# Side-chain replacements in a minibinder against an AF-9 YEATS domain

The target was the YEATS domain of the Protein AF-9 homolog from Gibberella zeae: RVKLTQVRRPFIVGSTAKPFSDTNPRPAGIPDNHTHSWQVFVKGLDDTDITYWLRRVQFKLHESIPNYVRMVEGEPGKPFTVEETGWGEFDITIKLYYVNDSGEKPQTLYHYLRLHPYGRNEEEKQAMISSNGEICSWSYEEQLFNEPYEVFYNLLTQG

The starting design was a 63-residue minibinder: QELSIDELRQLVLRDIAREYGVDLEDIIVIGDEDHDPEAERNPDNPDSRILRRSFTLTVVIPQ

Computed backbone of the complex, before any changes:
């Protein structure tokens, strides 16, 4: 391990949700009570690739969703993404699996899926809903690697 | 040379605008929560792997 050394890497945990409308039609075969398409993702800031240090992400969705534990393998240049439809807001458990050369144990984060405006009075919320606006909730995070193994340190710094 | 939280917020807002093809000024921020990186550090586990210098922006993207 590289002593007294820390490496920080920024990333985004986020979701976006769009109500069904003429420009976002309902897919065939979904439950009648679903109102939104949504996605949750883990990605680099400004489309920066993060798959050189992050190998896999587990997204644990609401237990009512079929196959609610989703495992997404990294593909260079692409976010780790799950796409769904639904009607409810809930916490998504996100587990980060690092590249094998890291020796790093998995880490757990939580992301609250937002479909609807909040923090406003009911009149303002209804106005935003009527506009069919897309709701984005993006968390900026910094992954800390404390005293990484030398091989992983070299990979992180490409030195 | 470390960016401030405000500078990072602006980078994230620009990234959102670019991702969804909208002008930055048309994005409506409805939620913004900051965390102090030192406050996110677990004092009983100094090997914490996420520094939690984090914030969450929730925005409405107009149609």
């Amino acid at each position: 391990r590289v002593k007294l050394t820390q490496v920080r890497r920024p990333f985004i945990v986020g979701s976006t949700a769009k109500p069904f409308s003429d420009t976002n039609p309902r897919p065939a075969g979904i439950p009648d009570n679903h109102t939104h398409s949504w996605q949750v993702f883990v990605k680099g800031l400004d489309d920066t690739d993060i798959t050189y240090w992050l190998r896999r992400v587990q997204f644990k969705l609401h237990e009512s969703i079929p196959n609610y534990v989703r495992m997404v393998e990294g593909e260079p240049g692409k976010p780790f993404t799950v796409e769904e439809t639904g009607w409810g807001e809930f916490d998504i458990t996100i587990k980060l699996y690092y590249v094998n050369d890291s020796g790093e144990k998995p880490q757990t984060l939580y992301h609250y899926l937002r479909l609807h405006p909040y923090g406003r009075n009911e009149e303002e919320k209804q106005a935003m809903i009527s506009s069919n606006g897309e709701i984005c909730s993006w968390s900026y995070e910094e992954q800390l690697f404390n005293e990484p193994y030398e091989v992983f340190y070299n990979l992180l710094t490409q030195g | 040379q470390e960016l401030s939280i405000d500078e990072l917020r602006q980078l994230v807002l620009r990234d959102i605008a670019r991702e969804y093809g909208v002008d930055l000024e048309d994005i409506i921020v409805i939620g913004d929560e900051d965390h102090d990186p030192e406050a996110e550090r677990n004092p009983d586990n100094p090997d914490s792997r996420i520094l939690r210098r984090s914030f969450t922006l929730t925005v409405v993207i107009p149609q």

The binder's second strand paired with an extended stretch of the target from Glu134 to Leu144. Its helix covered target Trp138 and Tyr140 and reached an acidic loop carrying Asp46 and Asp47. All structures and changes in binding described here came from computation, not experiment.

## Leu11Arg and Val60Phe

In the binder, helical Leu11 grazed target Leu45, while Val60, on the second strand, rested against target Met128, Gly133 and Ile135. The modelled interface improved with the two replacements, and this variant became the working design. Arg11 lay against Leu45, and Phe60 kept valine's partners. Fuller packing may have helped at either site.

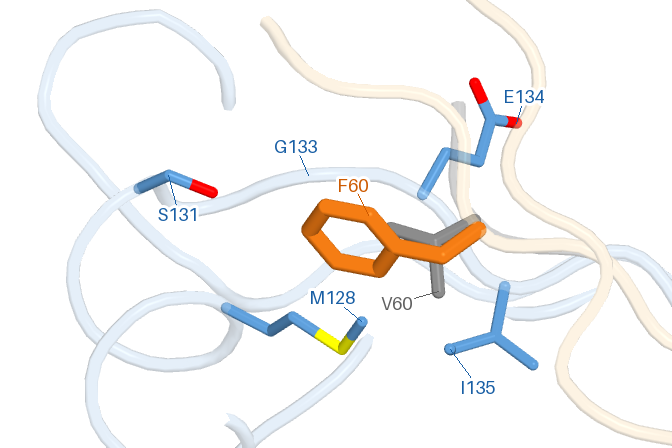
Val60Phe, with the old side chain gray, the new one orange, and target residues including Met128 and Ile135 blue. These views use one predicted model apiece and draw its polar contacts as dashes; the text goes by what most predictions agree on, which may be fewer bonds.

## Glu19Asp, Tyr20His and Asn42Asp

Helical Glu19 and Tyr20 both touched target Trp138, while loop residue Asn42 skimmed target Gln107. Predicted binding was essentially unchanged, and the variant was set aside. Asp19 stayed on Trp138, His20 hydrogen-bonded to target Thr16 and Glu134, and Asp42 met target Thr108. These gains perhaps balanced the loss of tyrosine's packing.

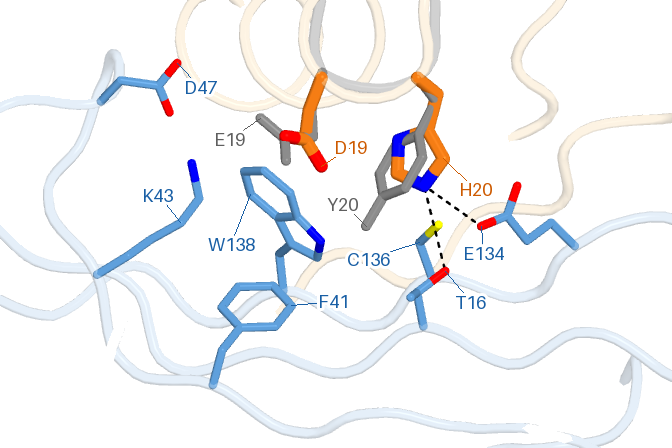
Tyr20His and Glu19Asp near target Thr16, Glu134 and Trp138.

## Asp47His, Arg53Trp and Thr56Gln

The binder's loop residue Asp47 grazed target Asn146; on the strand, Arg53 formed a salt bridge with target Glu142 and Thr56 hydrogen-bonded to target Ser139. The replacements were computed to be neutral and were not kept. His47 bonded to target Arg1 and Asn146, and Gln56 retained Ser139, but Trp53 forfeited the salt bridge, possibly cancelling the gain.

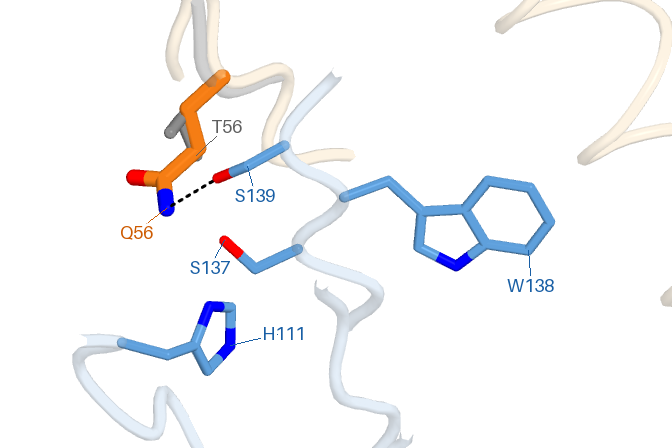
Thr56Gln near target Ser137 and Ser139.

## Tyr20His, Asn42Asp and Leu51Asp

The replacements at Tyr20 and Asn42 returned with one at strand residue Leu51, which had touched target Arg8, Glu142 and Leu144. This variant was a better predicted binder and became the working design. His20 hydrogen-bonded to target Glu134, and Asp42 to the backbone of target Thr108. Asp51 bonded to target Asn146, and its backbone partner shifted from Glu142 to Leu144. Since the other two replacements had been neutral alongside Glu19Asp, this altered pairing is a plausible cause, though it was not isolated.

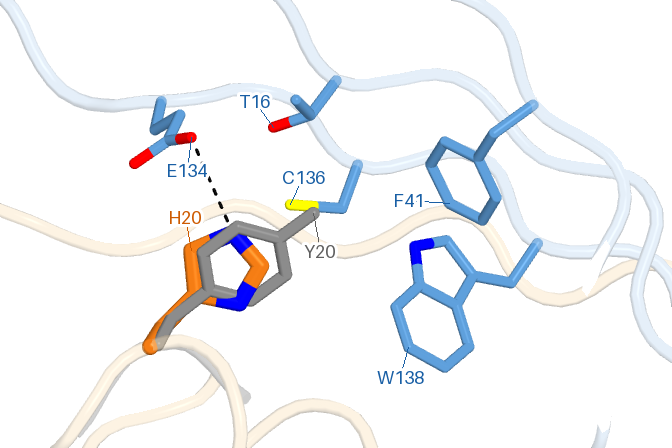
Tyr20His near target Glu134 and Cys136.

## His20Tyr and Asn45Asp

His20 contacted target Glu134 and Cys136, and loop residue Asn45 lay against target Lys105. Replacing both left the modelled interface about as good, so the working design stood. Tyr20 regained target Thr16 and Trp138, and Asp45 hydrogen-bonded to target Gln107. Broader packing may have compensated for histidine's hydrogen bond.

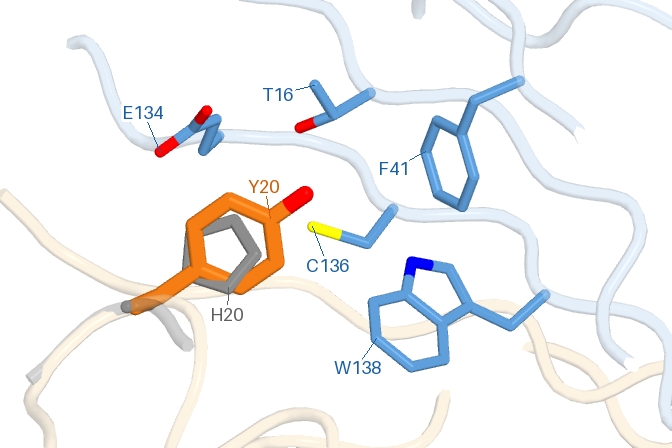
His20Tyr near target Thr16, Cys136 and Trp138.

## Asp42Asn and Asp51Ser

Asp42 held target Thr108, while Asp51 engaged target Leu144 and Asn146. The variant was a comparable predicted binder and was not retained. Asn42 made only glancing contacts, and Ser51 paired with target Glu142, as leucine had. The shifted pairing therefore seemed dispensable, weakening that explanation of the earlier gain.

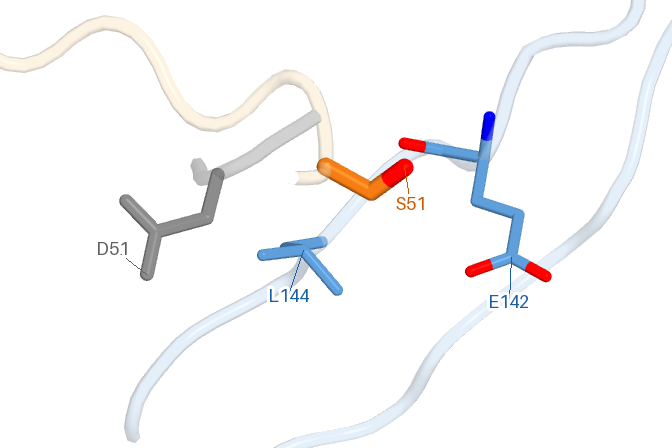
Asp51Ser near target Glu142 and Leu144, with the old binder superimposed on the new pose.

## Arg18His and Val59Met

Helical Arg18 formed a salt bridge with target Asp47, and strand residue Val59 paired with target Cys136. The replacements were predicted to impair binding and were dropped. His18 had no lasting contact, whereas Met59 kept its pairing and reached target Trp138. Either the lost charge or the added bulk could have been responsible.

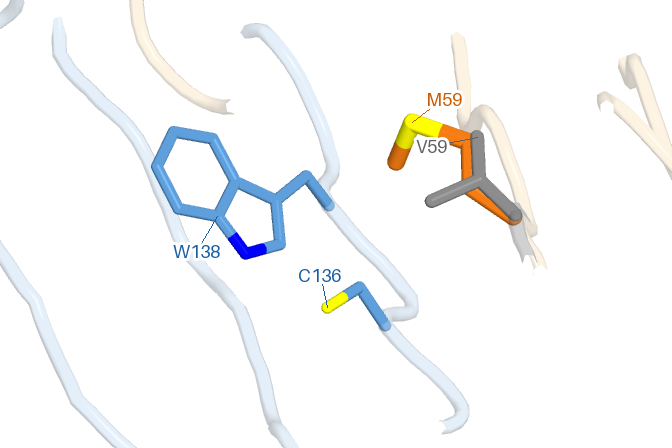
Val59Met near target Cys136 and Trp138.

## Ile16Gln, Ile30Ser and Phe60Ser

Helical Ile16 covered target Trp138, while Ile30, on the first strand, shared target Pro117 and Met128 with Phe60. With all three made polar, the modelled interface deteriorated, and the variant was discarded. Gln16 hydrogen-bonded to Trp138, Ser30 to the backbone of target Tyr118, and Ser60 to target Ser131. These bonds, which compete with water, probably could not repay the combined loss of nonpolar packing.

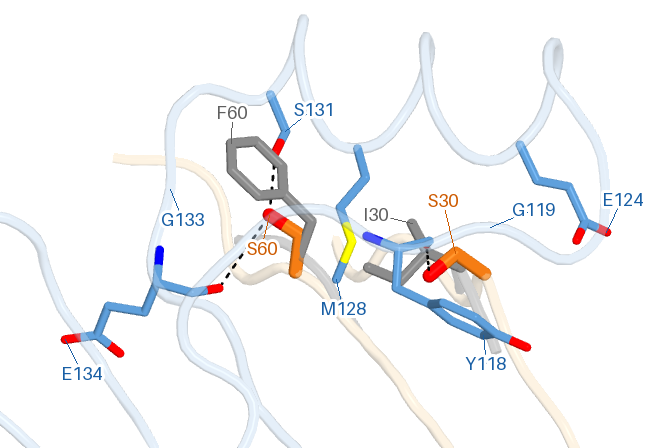
Phe60Ser and Ile30Ser near target Tyr118, Met128 and Ser131.

## Glu19Asp and Asp51Glu

Glu19 formed a salt bridge with target Lys43, and Asp51 contacted target Leu144 and Asn146. Exchanging the two acids had little predicted effect, and neither replacement was kept. Both new residues preserved those contacts, suggesting tolerance of either side-chain length.

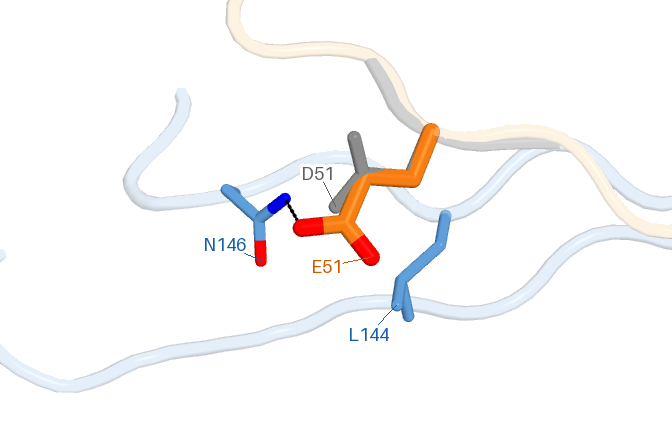
Asp51Glu near target Leu144 and Asn146.

## His20Tyr, Ile50Leu and Ile61Tyr

His20 and the backbone of strand residue Ile61 both bonded to target Glu134; at the strand's other end, Ile50 touched target Tyr98 and Phe145. Computed binding held level, and the working design remained. Tyr20 bonded to target Trp138, Tyr61 added a bond to Glu134, and Leu50 moved toward target Phe11 and Leu109. Salt bridges lost by binder Arg11 and Asp15 may have offset the additions.

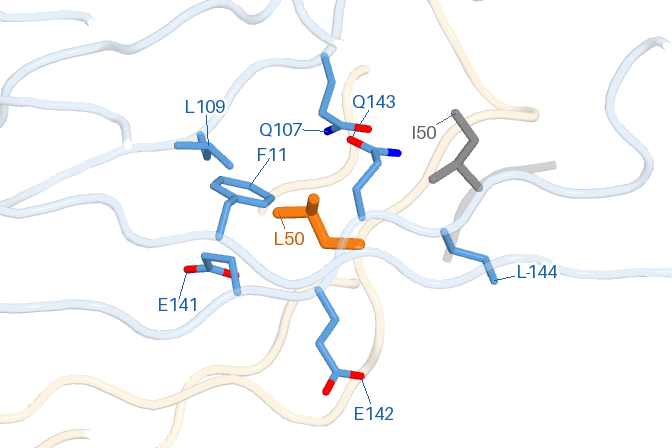
Ile50Leu near target Phe11, Leu109 and Gln143, with the old binder superimposed on the new pose.

## Ile16Val, Arg49Asn and Phe60His

Ile16 touched target Trp138, loop residue Arg49 formed a salt bridge with target Glu147, and Phe60 lay against target Met128. This combination was computed to be neutral and was left behind. Val16 still reached Trp138, and His60 kept most of the ring's packing while bonding to target Ser131. Asn49 lost both the salt bridge and a repulsion from target Arg1, plausibly an even trade.

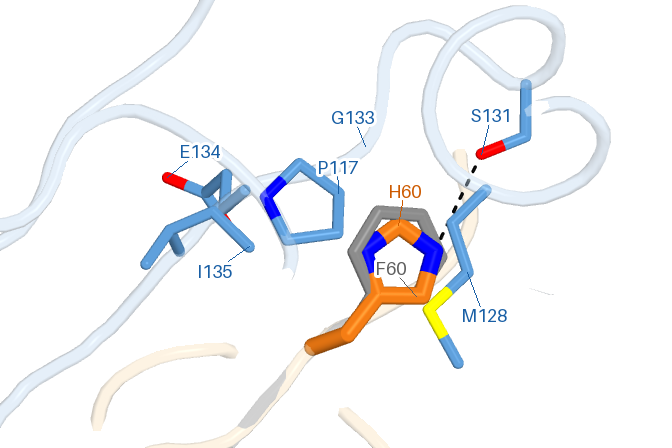
Phe60His near target Met128, Ser131 and Ile135.

## Arg18Asn and Arg52Asn

Arg18 and strand residue Arg52 formed salt bridges with target Asp47 and Glu141, respectively. Predicted binding hardly changed on replacing them, and the working design kept both arginines. Neither asparagine held a steady contact. The bridges thus appeared expendable, which points tentatively to methionine in the Arg18His and Val59Met variant.

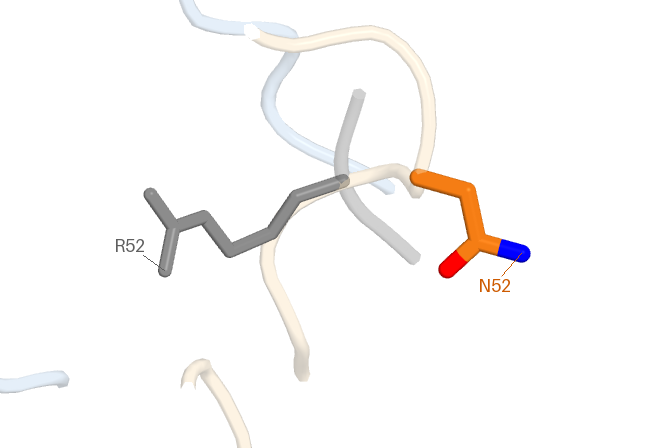
Arg52Asn, with the old binder superimposed on the new pose and no target residue close enough to draw.

## Glu19Asp, Asp34Glu and Glu40Leu

Glu19 contacted target Lys43 and Trp138, whereas Asp34, on the first strand, and Glu40, in a loop, had no persistent target partner. The replacements were computed to be slightly favorable and entered the working design. Asp19 kept Trp138 but lost the salt bridge, and Glu34 and Leu40 remained unengaged. The contacts do not explain this small gain.

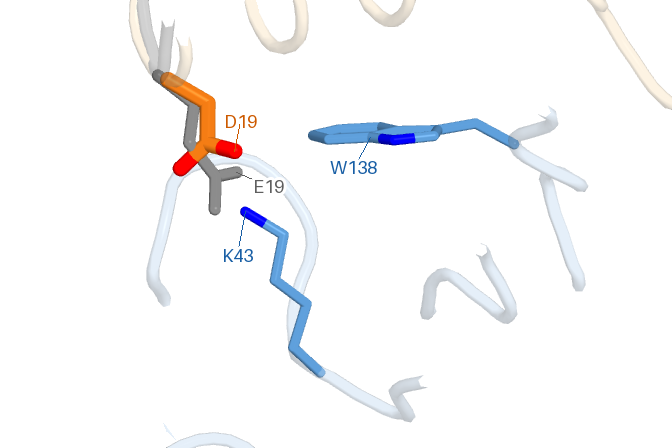
Glu19Asp near target Lys43 and Trp138.

## His20Phe and Ile30Leu

His20 now rested on target Cys136, and Ile30 on target Pro117, Tyr118 and Met128. The modelled interface neither improved nor deteriorated, so the variant was set aside. Phe20 added target Thr16 and Glu134, and Leu30 added target Arg120. Both patches were perhaps adequately covered already.

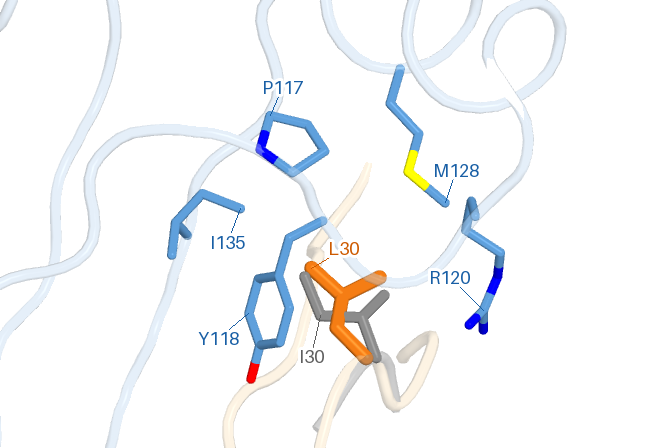
Ile30Leu near target Pro117, Tyr118 and Met128.

## Asp51Gly and Phe60Tyr

Asp51 hydrogen-bonded to target Asn146, and Phe60 covered target Met128 and Gly133. The variant was a similar predicted binder and was not adopted. Gly51 kept only its backbone pairing with target Leu144, while Tyr60 added bonds to target Ser131 and the nearby backbone. Either the effects cancelled or both were small.

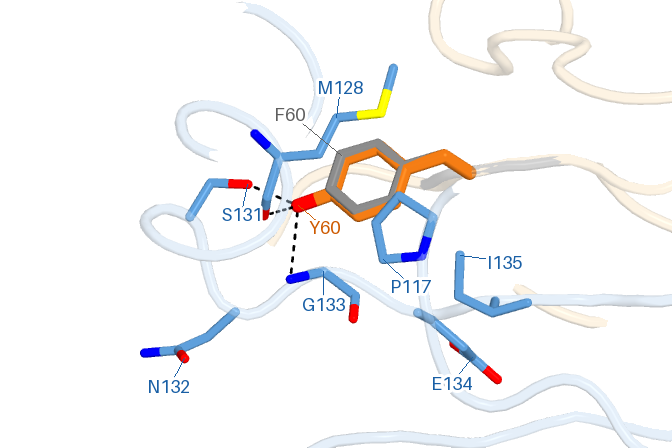
Phe60Tyr near target Met128, Ser131 and Gly133.

## Ser54Lys and Ile61Met

On the second strand, Ser54 hydrogen-bonded to target Tyr140 and Glu141, and Ile61 paired with target Glu134. Their replacement made no clear difference to computed binding and was not carried forward. Lys54 formed a salt bridge with Glu141, and Met61 reached target Cys136. Ordering two flexible side chains may have cost what these contacts supplied.

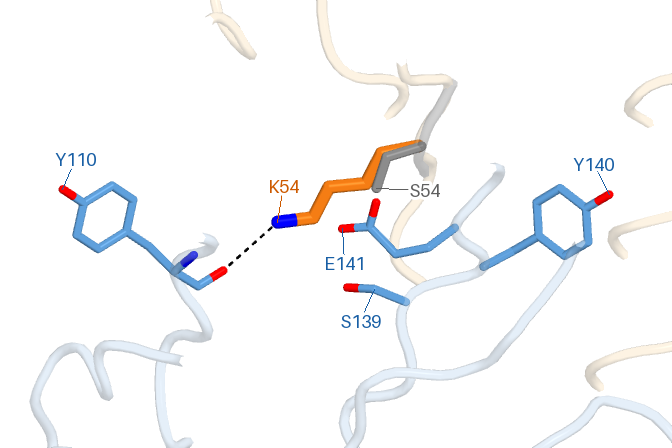
Ser54Lys near target Tyr110 and Glu141.

## His20Tyr, Asn45Asp and Phe60Val

His20 touched target Cys136, Asn45 target Lys105, and Phe60 the patch around target Met128. Predicted binding stayed about the same, and the working design stood. Tyr20 and Asp45 bonded to target Thr16 and Gln107, respectively, while Val60 retained Met128 and Ile135. A ring at position 60 was apparently unnecessary in this setting.

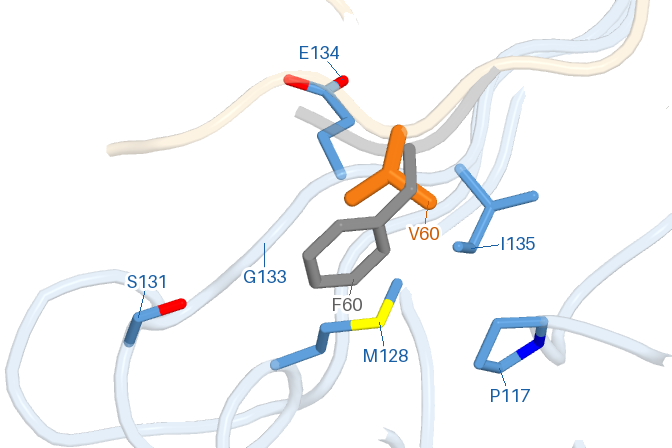
Phe60Val near target Met128 and Ile135.

## Asp19Glu, Asp51Pro and Phe60Leu

Asp19 lay against target Trp138, Asp51 paired with target Leu144, and Phe60 touched target Pro117 and Met128. The variant was a poorer predicted binder and was rejected. Glu19 regained target Lys43 and Leu60 kept most of the packing, but Pro51 lost its pairing and bonded to target Arg8 instead. Proline lacks the amide hydrogen used in strand pairing, making it the likeliest cause, although it was not tested alone.

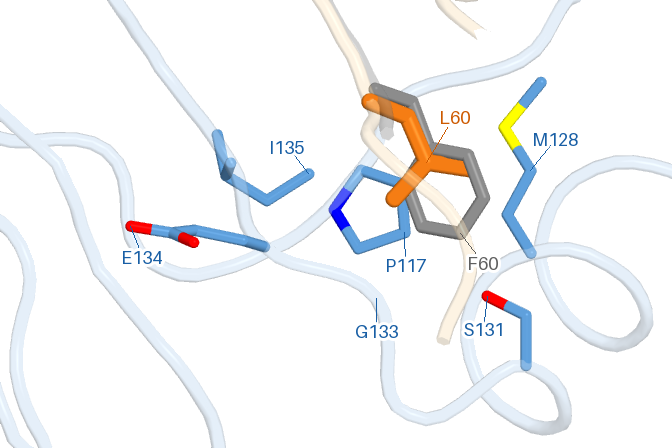
Phe60Leu near target Met128, Gly133 and Ile135.

## The resulting design and the target's preferences

The best design overall, a far better predicted binder than the start, carried Leu11Arg, Glu19Asp, Tyr20His, Asp34Glu, Glu40Leu, Asn42Asp, Leu51Asp and Val60Phe in a confidently modelled complex.

Its sequence was: QELSIDELRQRVLRDIARDHGVDLEDIIVIGDEEHDPEALRDPDNPDSRIDRRSFTLTVFIPQ

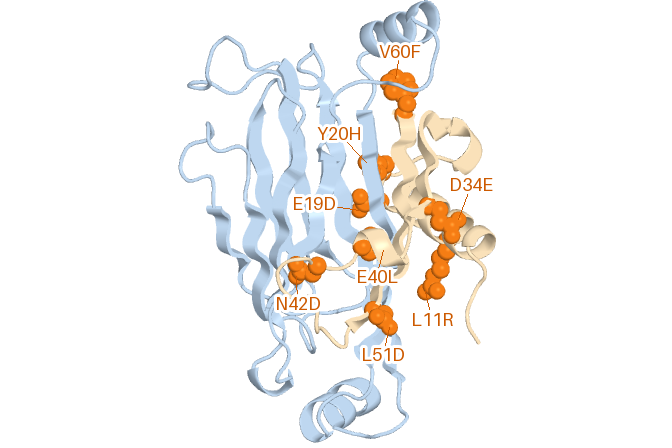
The final complex, with the target pale blue, the binder pale orange, and side chains differing from the start as orange spheres.

The predictions favor a binder strand that pairs through positions 51 to 61 with target Leu144 to Glu134, together with a helix that lays nonpolar Leu8, Val12 and Ile16 over target Trp138 and Tyr140. Around target Met128, they favor an aliphatic residue at binder position 30 and a ring or valine at 60. Position 20 accepted histidine, tyrosine or phenylalanine, and position 51 accepted either acid, serine or glycine. Additional hydrogen bonds and salt bridges often brought no predicted benefit. Judged from combined replacements, the changes to avoid are proline at 51, methionine at 59 alongside histidine at 18, and the simultaneous loss of nonpolar side chains at 16, 30 and 60.